# Designing a nanobody against the biofilm growth-associated repressor

The target was the biofilm growth-associated repressor from Kiritimatiellales.

Target sequence: MLIPMATKQTECALDKMAPEFVGQAADMLRLLAHPARLRIVDALNSMGELSVHAITEHLDIAQAATSQHLNQMRRVGLVKAERRGKEVWYSIADARPIALLNCLCNCCERNE

Starting nanobody, numbered sequentially along the chain: EVQLVESGGGLVQAGGSLRLSCVASGITSNLDEAAWYRQPPGNERDWVATIYKDETGYADSVKGRFTVSRDNAKNTLYLQMNSLEPEDTATYYCWDRRNRIWGQGTLVTVSS

In silico complex, binder last:
Amino acid sequence: MLIPMATKQTECALDKMAPEFVGQAADMLRLLAHPARLRIVDALNSMGELSVHAITEHLDIAQAATSQHLNQMRRVGLVKAERRGKEVWYSIADARPIALLNCLCNCCERNE
Amino acid sequence: EVQLVESGGGLVQAGGSLRLSCVASGITSNLDEAAWYRQPPGNERDWVATIYKDETGYADSVKGRFTVSRDNAKNTLYLQMNSLEPEDTATYYCWDRRNRIWGQGTLVTVSS
Repeated sequence: MLIPMATKQTECALDKMAPEFVGQAADMLRLLAHPARLRIVDALNSMGELSVHAITEHLDIAQAATSQHLNQMRRVGLVKAERRGKEVWYSIADARPIALLNCLCNCCERNE
Repeated sequence: EVQLVESGGGLVQAGGSLRLSCVASGITSNLDEAAWYRQPPGNERDWVATIYKDETGYADSVKGRFTVSRDNAKNTLYLQMNSLEPEDTATYYCWDRRNRIWGQGTLVTVSS
């Protein structure tokens, strides 16, 4: 009993994805198009969770700007927040930015 | 040059305890921005616990069972692991953010 081989898709195509997914992907890319937000993703990926204070020191920018970035990222579901005493701690809530960052780092550093 | 050496791993029965140590040599950061990761056999590296100055954070799977701490005088980071489960079986790695270095790892095997 032989089953015909399934035809593989030649490439990933956006027109084969649900419209809501494409819109969400666009929103994620728009938000990540900022050096500070990319650095937030990198820091959280390497340290797991960080307080707003620690992220602010890592970025070396004003705390108000750090909080603004984190709130924007939280609203679209890229990060999640947990209050612990006097500080709010953040962690990655969506793995897609990590995959994107890894791709960007590998592609930009190739020597060929 | 800066090096991290983990120790304290071994074979332990489920429900048991282990204390891991990570000693830094040639380092100036005092491991005050550091984390523990683990890599289960055949799987990706997972974040376990973070220390940032006086603040600590934990993965949901280890909260209440694991405690990260450091001894500034000995330049040592600790991971106290209690109520161990077979799912905790992994190679545990120390990560120092300031120098961006990993230790060699120490294997923890939890038998049922």

All structures and binding effects here were computed, and none should be taken as an experimental result.

Trial 1. The first mutation was Arg98→Lys, in the binder's CDR3. The starting design, which served as the parent, could not be placed reliably on the target, so Arg98 had no known contacts. Predicted binding stayed about where it was. This swap of one positive side chain for another left the pose unresolved.

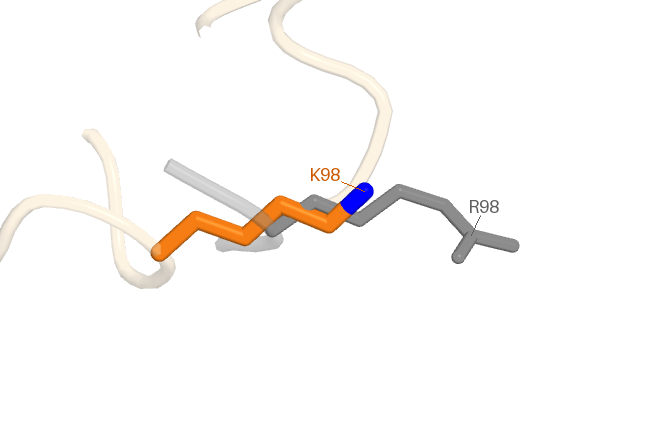
Arg98→Lys with no target residue near enough to draw, in the close-up colours of gray for the old side chain, orange for the new and blue for the target. These views use one predicted model apiece and draw its polar contacts as dashes; some don't hold up in repeat predictions, and the text doesn't count them.

Trial 2. Thr56→Ile replaced a small polar CDR2 residue, also without known contacts, with a hydrophobic one. Predicted affinity was essentially unchanged, and the parent stayed. Ile56 only grazed the target's Trp89, probably too lightly to matter.

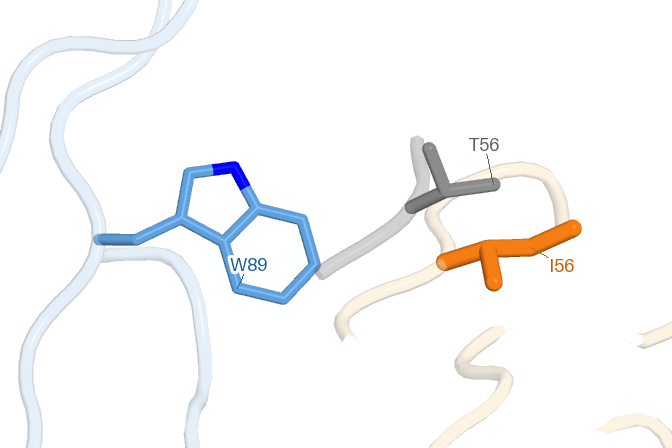
Thr56→Ile beside the target's Trp89.

Trial 3. Gly57→Arg added a long, positive side chain at another CDR2 position with no established partner. Interaction with the target was disfavoured in the model. No reliable pose emerged, so contacts could not explain the loss.

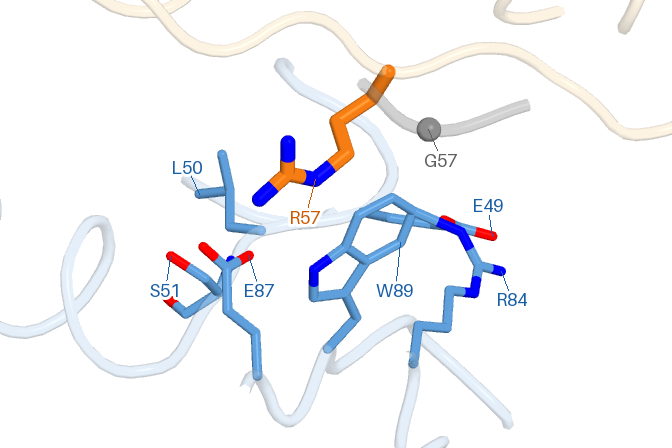
Gly57→Arg with target residues including Glu49, Arg84, Glu87 and Trp89.

Trial 4. Ile51→Leu moved the branch point of a hydrophobic CDR2 side chain whose contacts were likewise unknown. The mutation had no clear effect on predicted binding and was not kept. Leu51 brushed the target's Met47, apparently adding little.

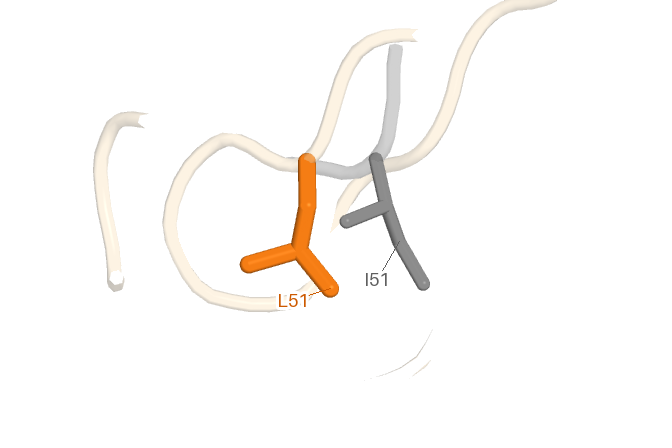
Ile51→Leu, with no target residue close enough to be shown.

Trial 5. Gly57→Glu put an acid in CDR2, while Trp95→Ser removed a large ring from CDR3. Neither old residue had a known partner. The binder was predicted to hold the target more loosely than the parent did. Its pose remained uncertain, and the loss could not be assigned to either mutation.

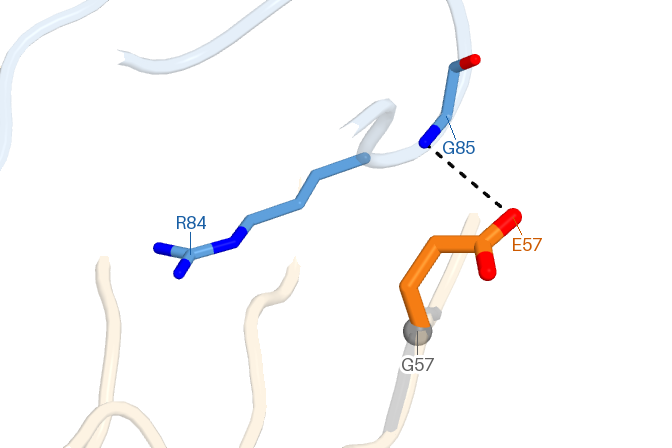
Gly57→Glu near the target's Arg84 and Gly85, with the old binder laid onto the new pose.

Trial 6. Thr50→Phe and Tyr58→Glu added a ring at one unplaced CDR2 position and traded a ring for a charge at another. Predicted binding went down. Again there was no dependable pose to show why.

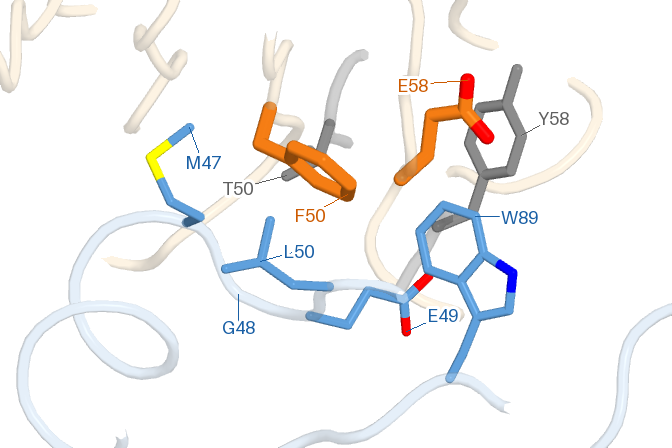
Thr50→Phe and Tyr58→Glu with the target's Met47, Gly48, Glu49, Leu50 and Trp89.

Trial 7. Gly57→Glu returned, this time with Tyr58→Ser, changing two CDR2 neighbours that had no defined contacts. Computed affinity was lower than the parent's. The complex stayed unresolved, leaving open whether the added acid, the missing ring or both were responsible.

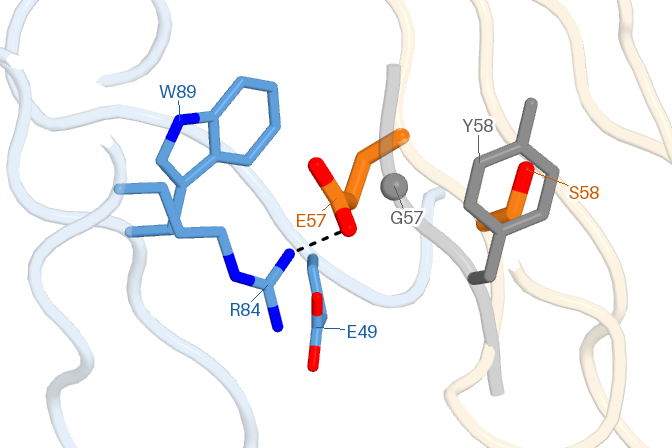
Gly57→Glu and Tyr58→Ser with the target's Glu49, Arg84 and Trp89.

Trial 8. Thr50→Phe was combined with Trp95→Phe, enlarging a CDR2 side chain and shrinking a CDR3 one, neither with a known partner. The predicted interaction was disfavoured, and no trustworthy pose appeared. Both variants carrying Phe50 had now lost ground, but each also carried a second mutation.

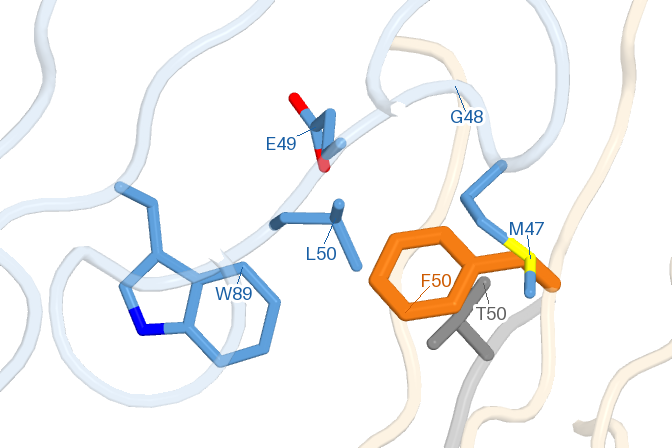
Thr50→Phe with the target's Met47, Gly48, Glu49, Leu50 and Trp89.

Trial 9. Arg100→Tyr exchanged a positive CDR3 residue, with no contacts yet defined, for a neutral aromatic one. It impaired predicted binding. The variant could not be placed either, though as a single mutation it suggested that arginine offered something tyrosine lacked, perhaps its charge.

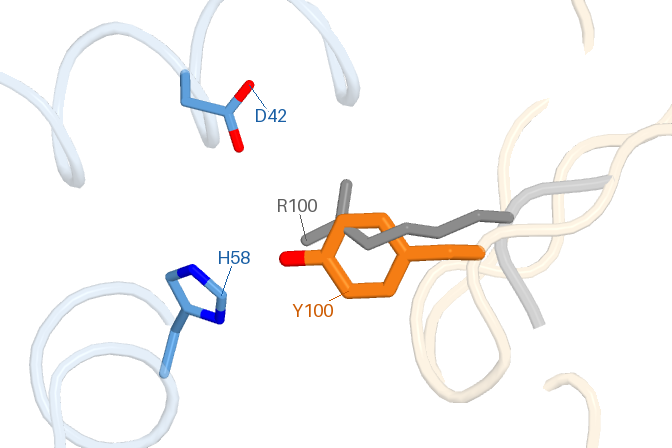
Arg100→Tyr near the target's Asp42 and His58.

Trial 10. Arg97→Leu replaced another positive CDR3 residue of unknown contacts with a compact hydrophobic one. The binder was predicted to hold on far more tightly, and this design became the parent. It now had a defined pose, with Leu97 resting against the target's Met47 and His58. A methionine and the face of a histidine ring offer a largely nonpolar surface, which probably suited leucine better than a charged group that is costly to pull out of water.

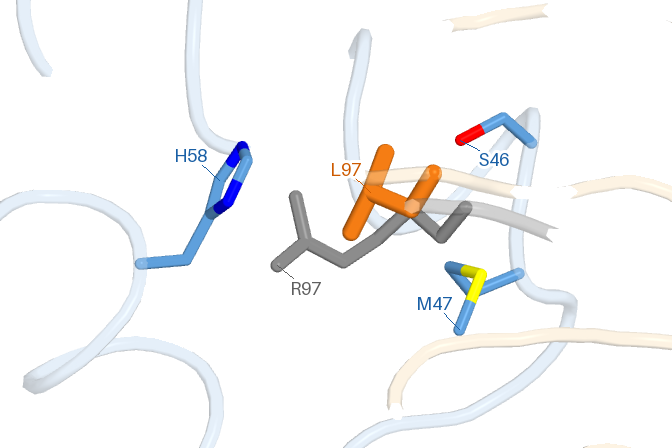
Arg97→Leu with the target's Ser46, Met47 and His58.

Trial 11. Tyr52→Leu in CDR2 was paired with Arg100→Lys in CDR3. In the new parent, Tyr52 lay against the target's Leu50, Ala54 and Glu57, and Arg100 formed a salt bridge with the target's Asp42. Predicted binding fell sharply. The pose became unreliable again. Leucine lacks a broad, flat ring, and lysine cannot reproduce arginine's forked hydrogen bonding, so either change could have contributed.

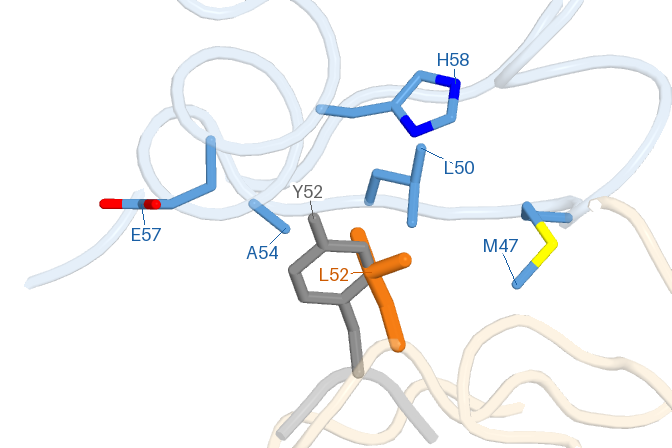
Tyr52→Leu with the target's Met47, Leu50, Ala54, Glu57 and His58.

Trial 12. Gly57→Glu was now tried alone. The parent's glycine made only glancing contact with the target's Glu49, Arg84 and Trp89. Predicted affinity was lower. The new glutamate packed against Arg84 and Trp89 and formed a salt bridge with Arg84, but it also sat near the negative Glu49. Repulsion may have offset the bridge. Since arginine had also fared worse here, a broader possibility is that this spot, flanked by both charges, prefers glycine's small size or flexibility.

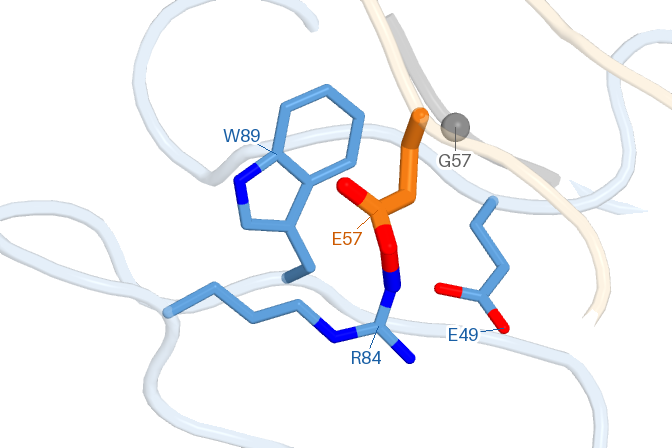
Gly57→Glu among the target's Glu49, Arg84 and Trp89.

Trial 13. Ala34→Val in CDR1 and Tyr52→Ile in CDR2 introduced two branched side chains. Ala34 had just brushed the target's Met47, while Tyr52 covered its Leu50, Ala54 and Glu57. The modelled interaction was strongly disfavoured. Val34 still only brushed Met47, and Ile52 packed against Met47, Leu50 and Ala54 but no longer reached Glu57. The binder's Glu33 gained a hydrogen bond to the target's His58 and its Ala35 met Met47, while its Glu55 lost contact with Trp89. Both variants without a ring at position 52 had now done badly, hinting that the ring mattered, though neither tested it alone.

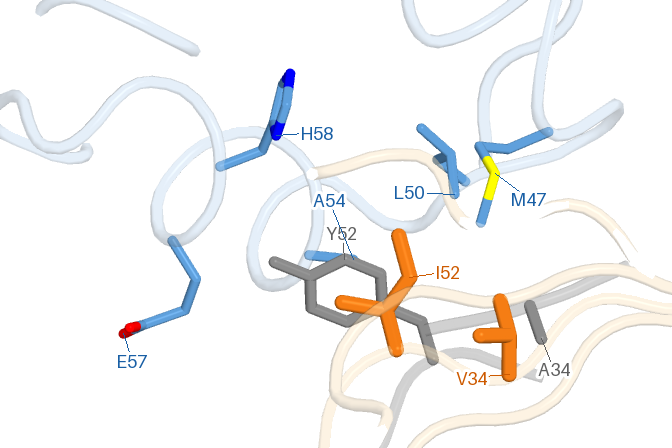
Tyr52→Ile and Ala34→Val with the target's Met47, Leu50, Ala54, Glu57 and His58.

Trial 14. Ile51→Met in CDR2 came with Trp95→Thr in CDR3. Ile51 had been in faint contact with the target's Met47, and Trp95 lay against the target's Ser46. The pair severely impaired predicted binding. No dependable pose remained. Losing the large tryptophan was a plausible cause, as position 51 had tolerated leucine, but methionine there could not be ruled out.

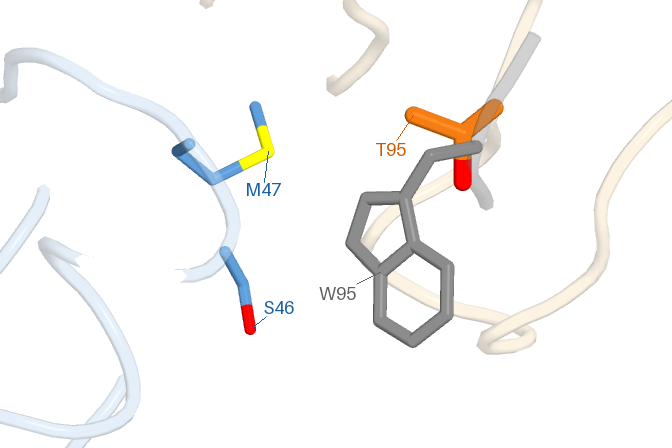
Trp95→Thr beside the target's Ser46 and Met47.

Trial 15. Glu33→Phe swapped a CDR1 acid for a ring, and Tyr52→Phe removed a hydroxyl in CDR2. Glu33 had only skimmed the target's Met47, and Tyr52 had its contacts with the target's Leu50, Ala54 and Glu57. This binder was predicted to grip more tightly, and it became the parent. Phe33 spread across the target's Met47, Leu50, Ala54 and His58, while Phe52 lay against its His53, Ala54 and Glu57. The binder's Ala35 also packed against Met47, and its Arg98 gained a salt bridge to Glu57. The two rings probably covered this mostly nonpolar patch more completely, although their separate contributions were unknown.

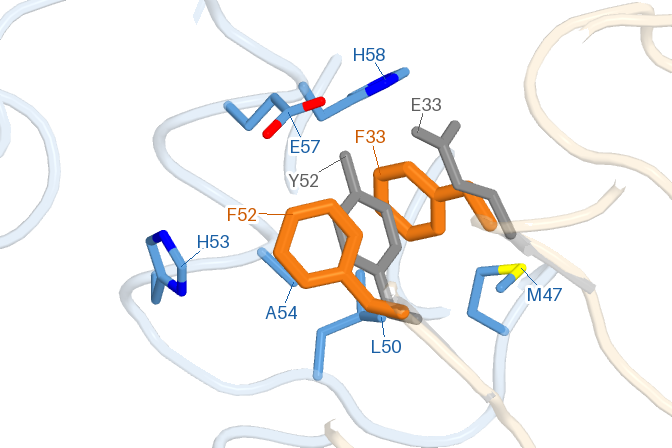
Tyr52→Phe and Glu33→Phe with the target's Met47, Leu50, His53, Ala54, Glu57 and His58.

Trial 16. Phe33→Asn put a smaller, polar side chain in place of the ring touching the target's Met47, Leu50, Ala54 and His58. Predicted binding dropped steeply. Asn33 kept only a slight contact with Met47. The binder's Phe52 left the target's His53 for Leu50 and His58, and the binder's Lys53 packed against Glu57, but the Ala35 contact and the Arg98 salt bridge disappeared. This single mutation showed that Phe33 mattered in the model, probably because it covered a hydrophobic patch that asparagine, like the original glutamate, hardly reached.

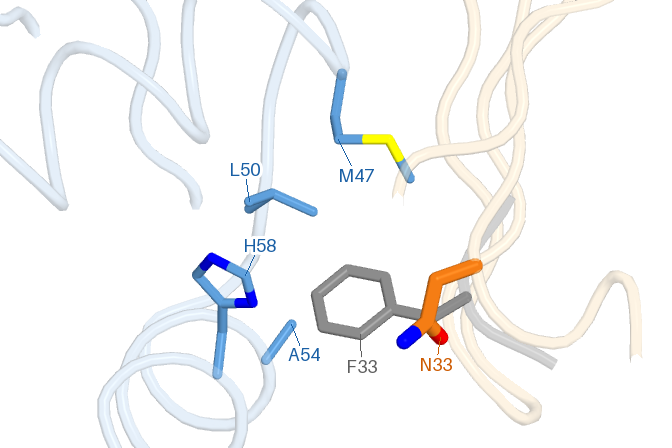
Phe33→Asn with the target's Met47, Leu50, Ala54 and His58.

The best design was the one from trial 15, carrying Glu33→Phe, Tyr52→Phe and Arg97→Leu. Its predicted binding was far better than that of the starting nanobody, although the modelled interface was only moderately confident.

Final sequence: EVQLVESGGGLVQAGGSLRLSCVASGITSNLDFAAWYRQPPGNERDWVATIFKDETGYADSVKGRFTVSRDNAKNTLYLQMNSLEPEDTATYYCWDLRNRIWGQGTLVTVSS

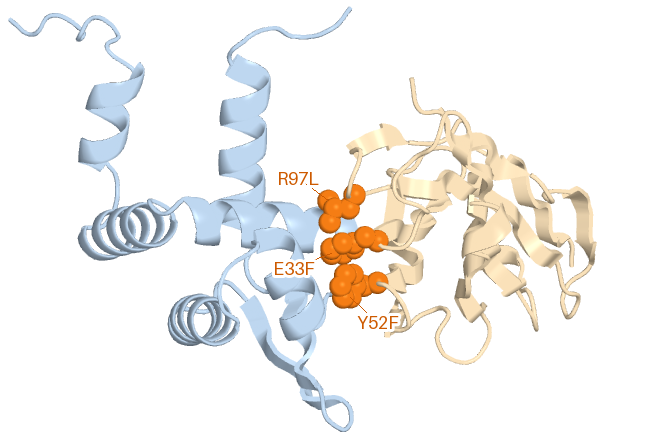
The final complex, with the target in pale blue, the binder in pale orange and the side chains that differ from the start as orange spheres.

For this target, the predictions favor hydrophobic coverage of the patch formed by Met47, Leu50, Ala54 and His58. The clearest evidence supports leucine at binder position 97 and phenylalanine at 33. A ring at 52, reaching the target's His53 and Glu57, and tryptophan at 95, against its Ser46, also appear useful, though both were only changed in pairs.

Around that core, the modelled interface relies on polar partners. The binder's Arg100 pairs with the target's Asp42, and its Lys53 and Arg98 pair with Glu57. The binder's Tyr37, Trp47, Thr50 and Tyr58 make hydrogen bonds along the target's stretch from Asn45 to Glu49, and its Glu55 bonds to Ser51 and His53. Several of these were never mutated, so their importance rests on the structure alone.

The predictions argue against small polar or acidic residues at binder position 33, arginine at 97, tyrosine at 100 and a long side chain of either charge in place of Gly57. More tentatively, they discourage aliphatic residues at 52, smaller ones at 95, and replacing Thr50 or Tyr58. They favor a binder that covers the nonpolar patch and keeps positive side chains facing the target's Asp42 and Glu57.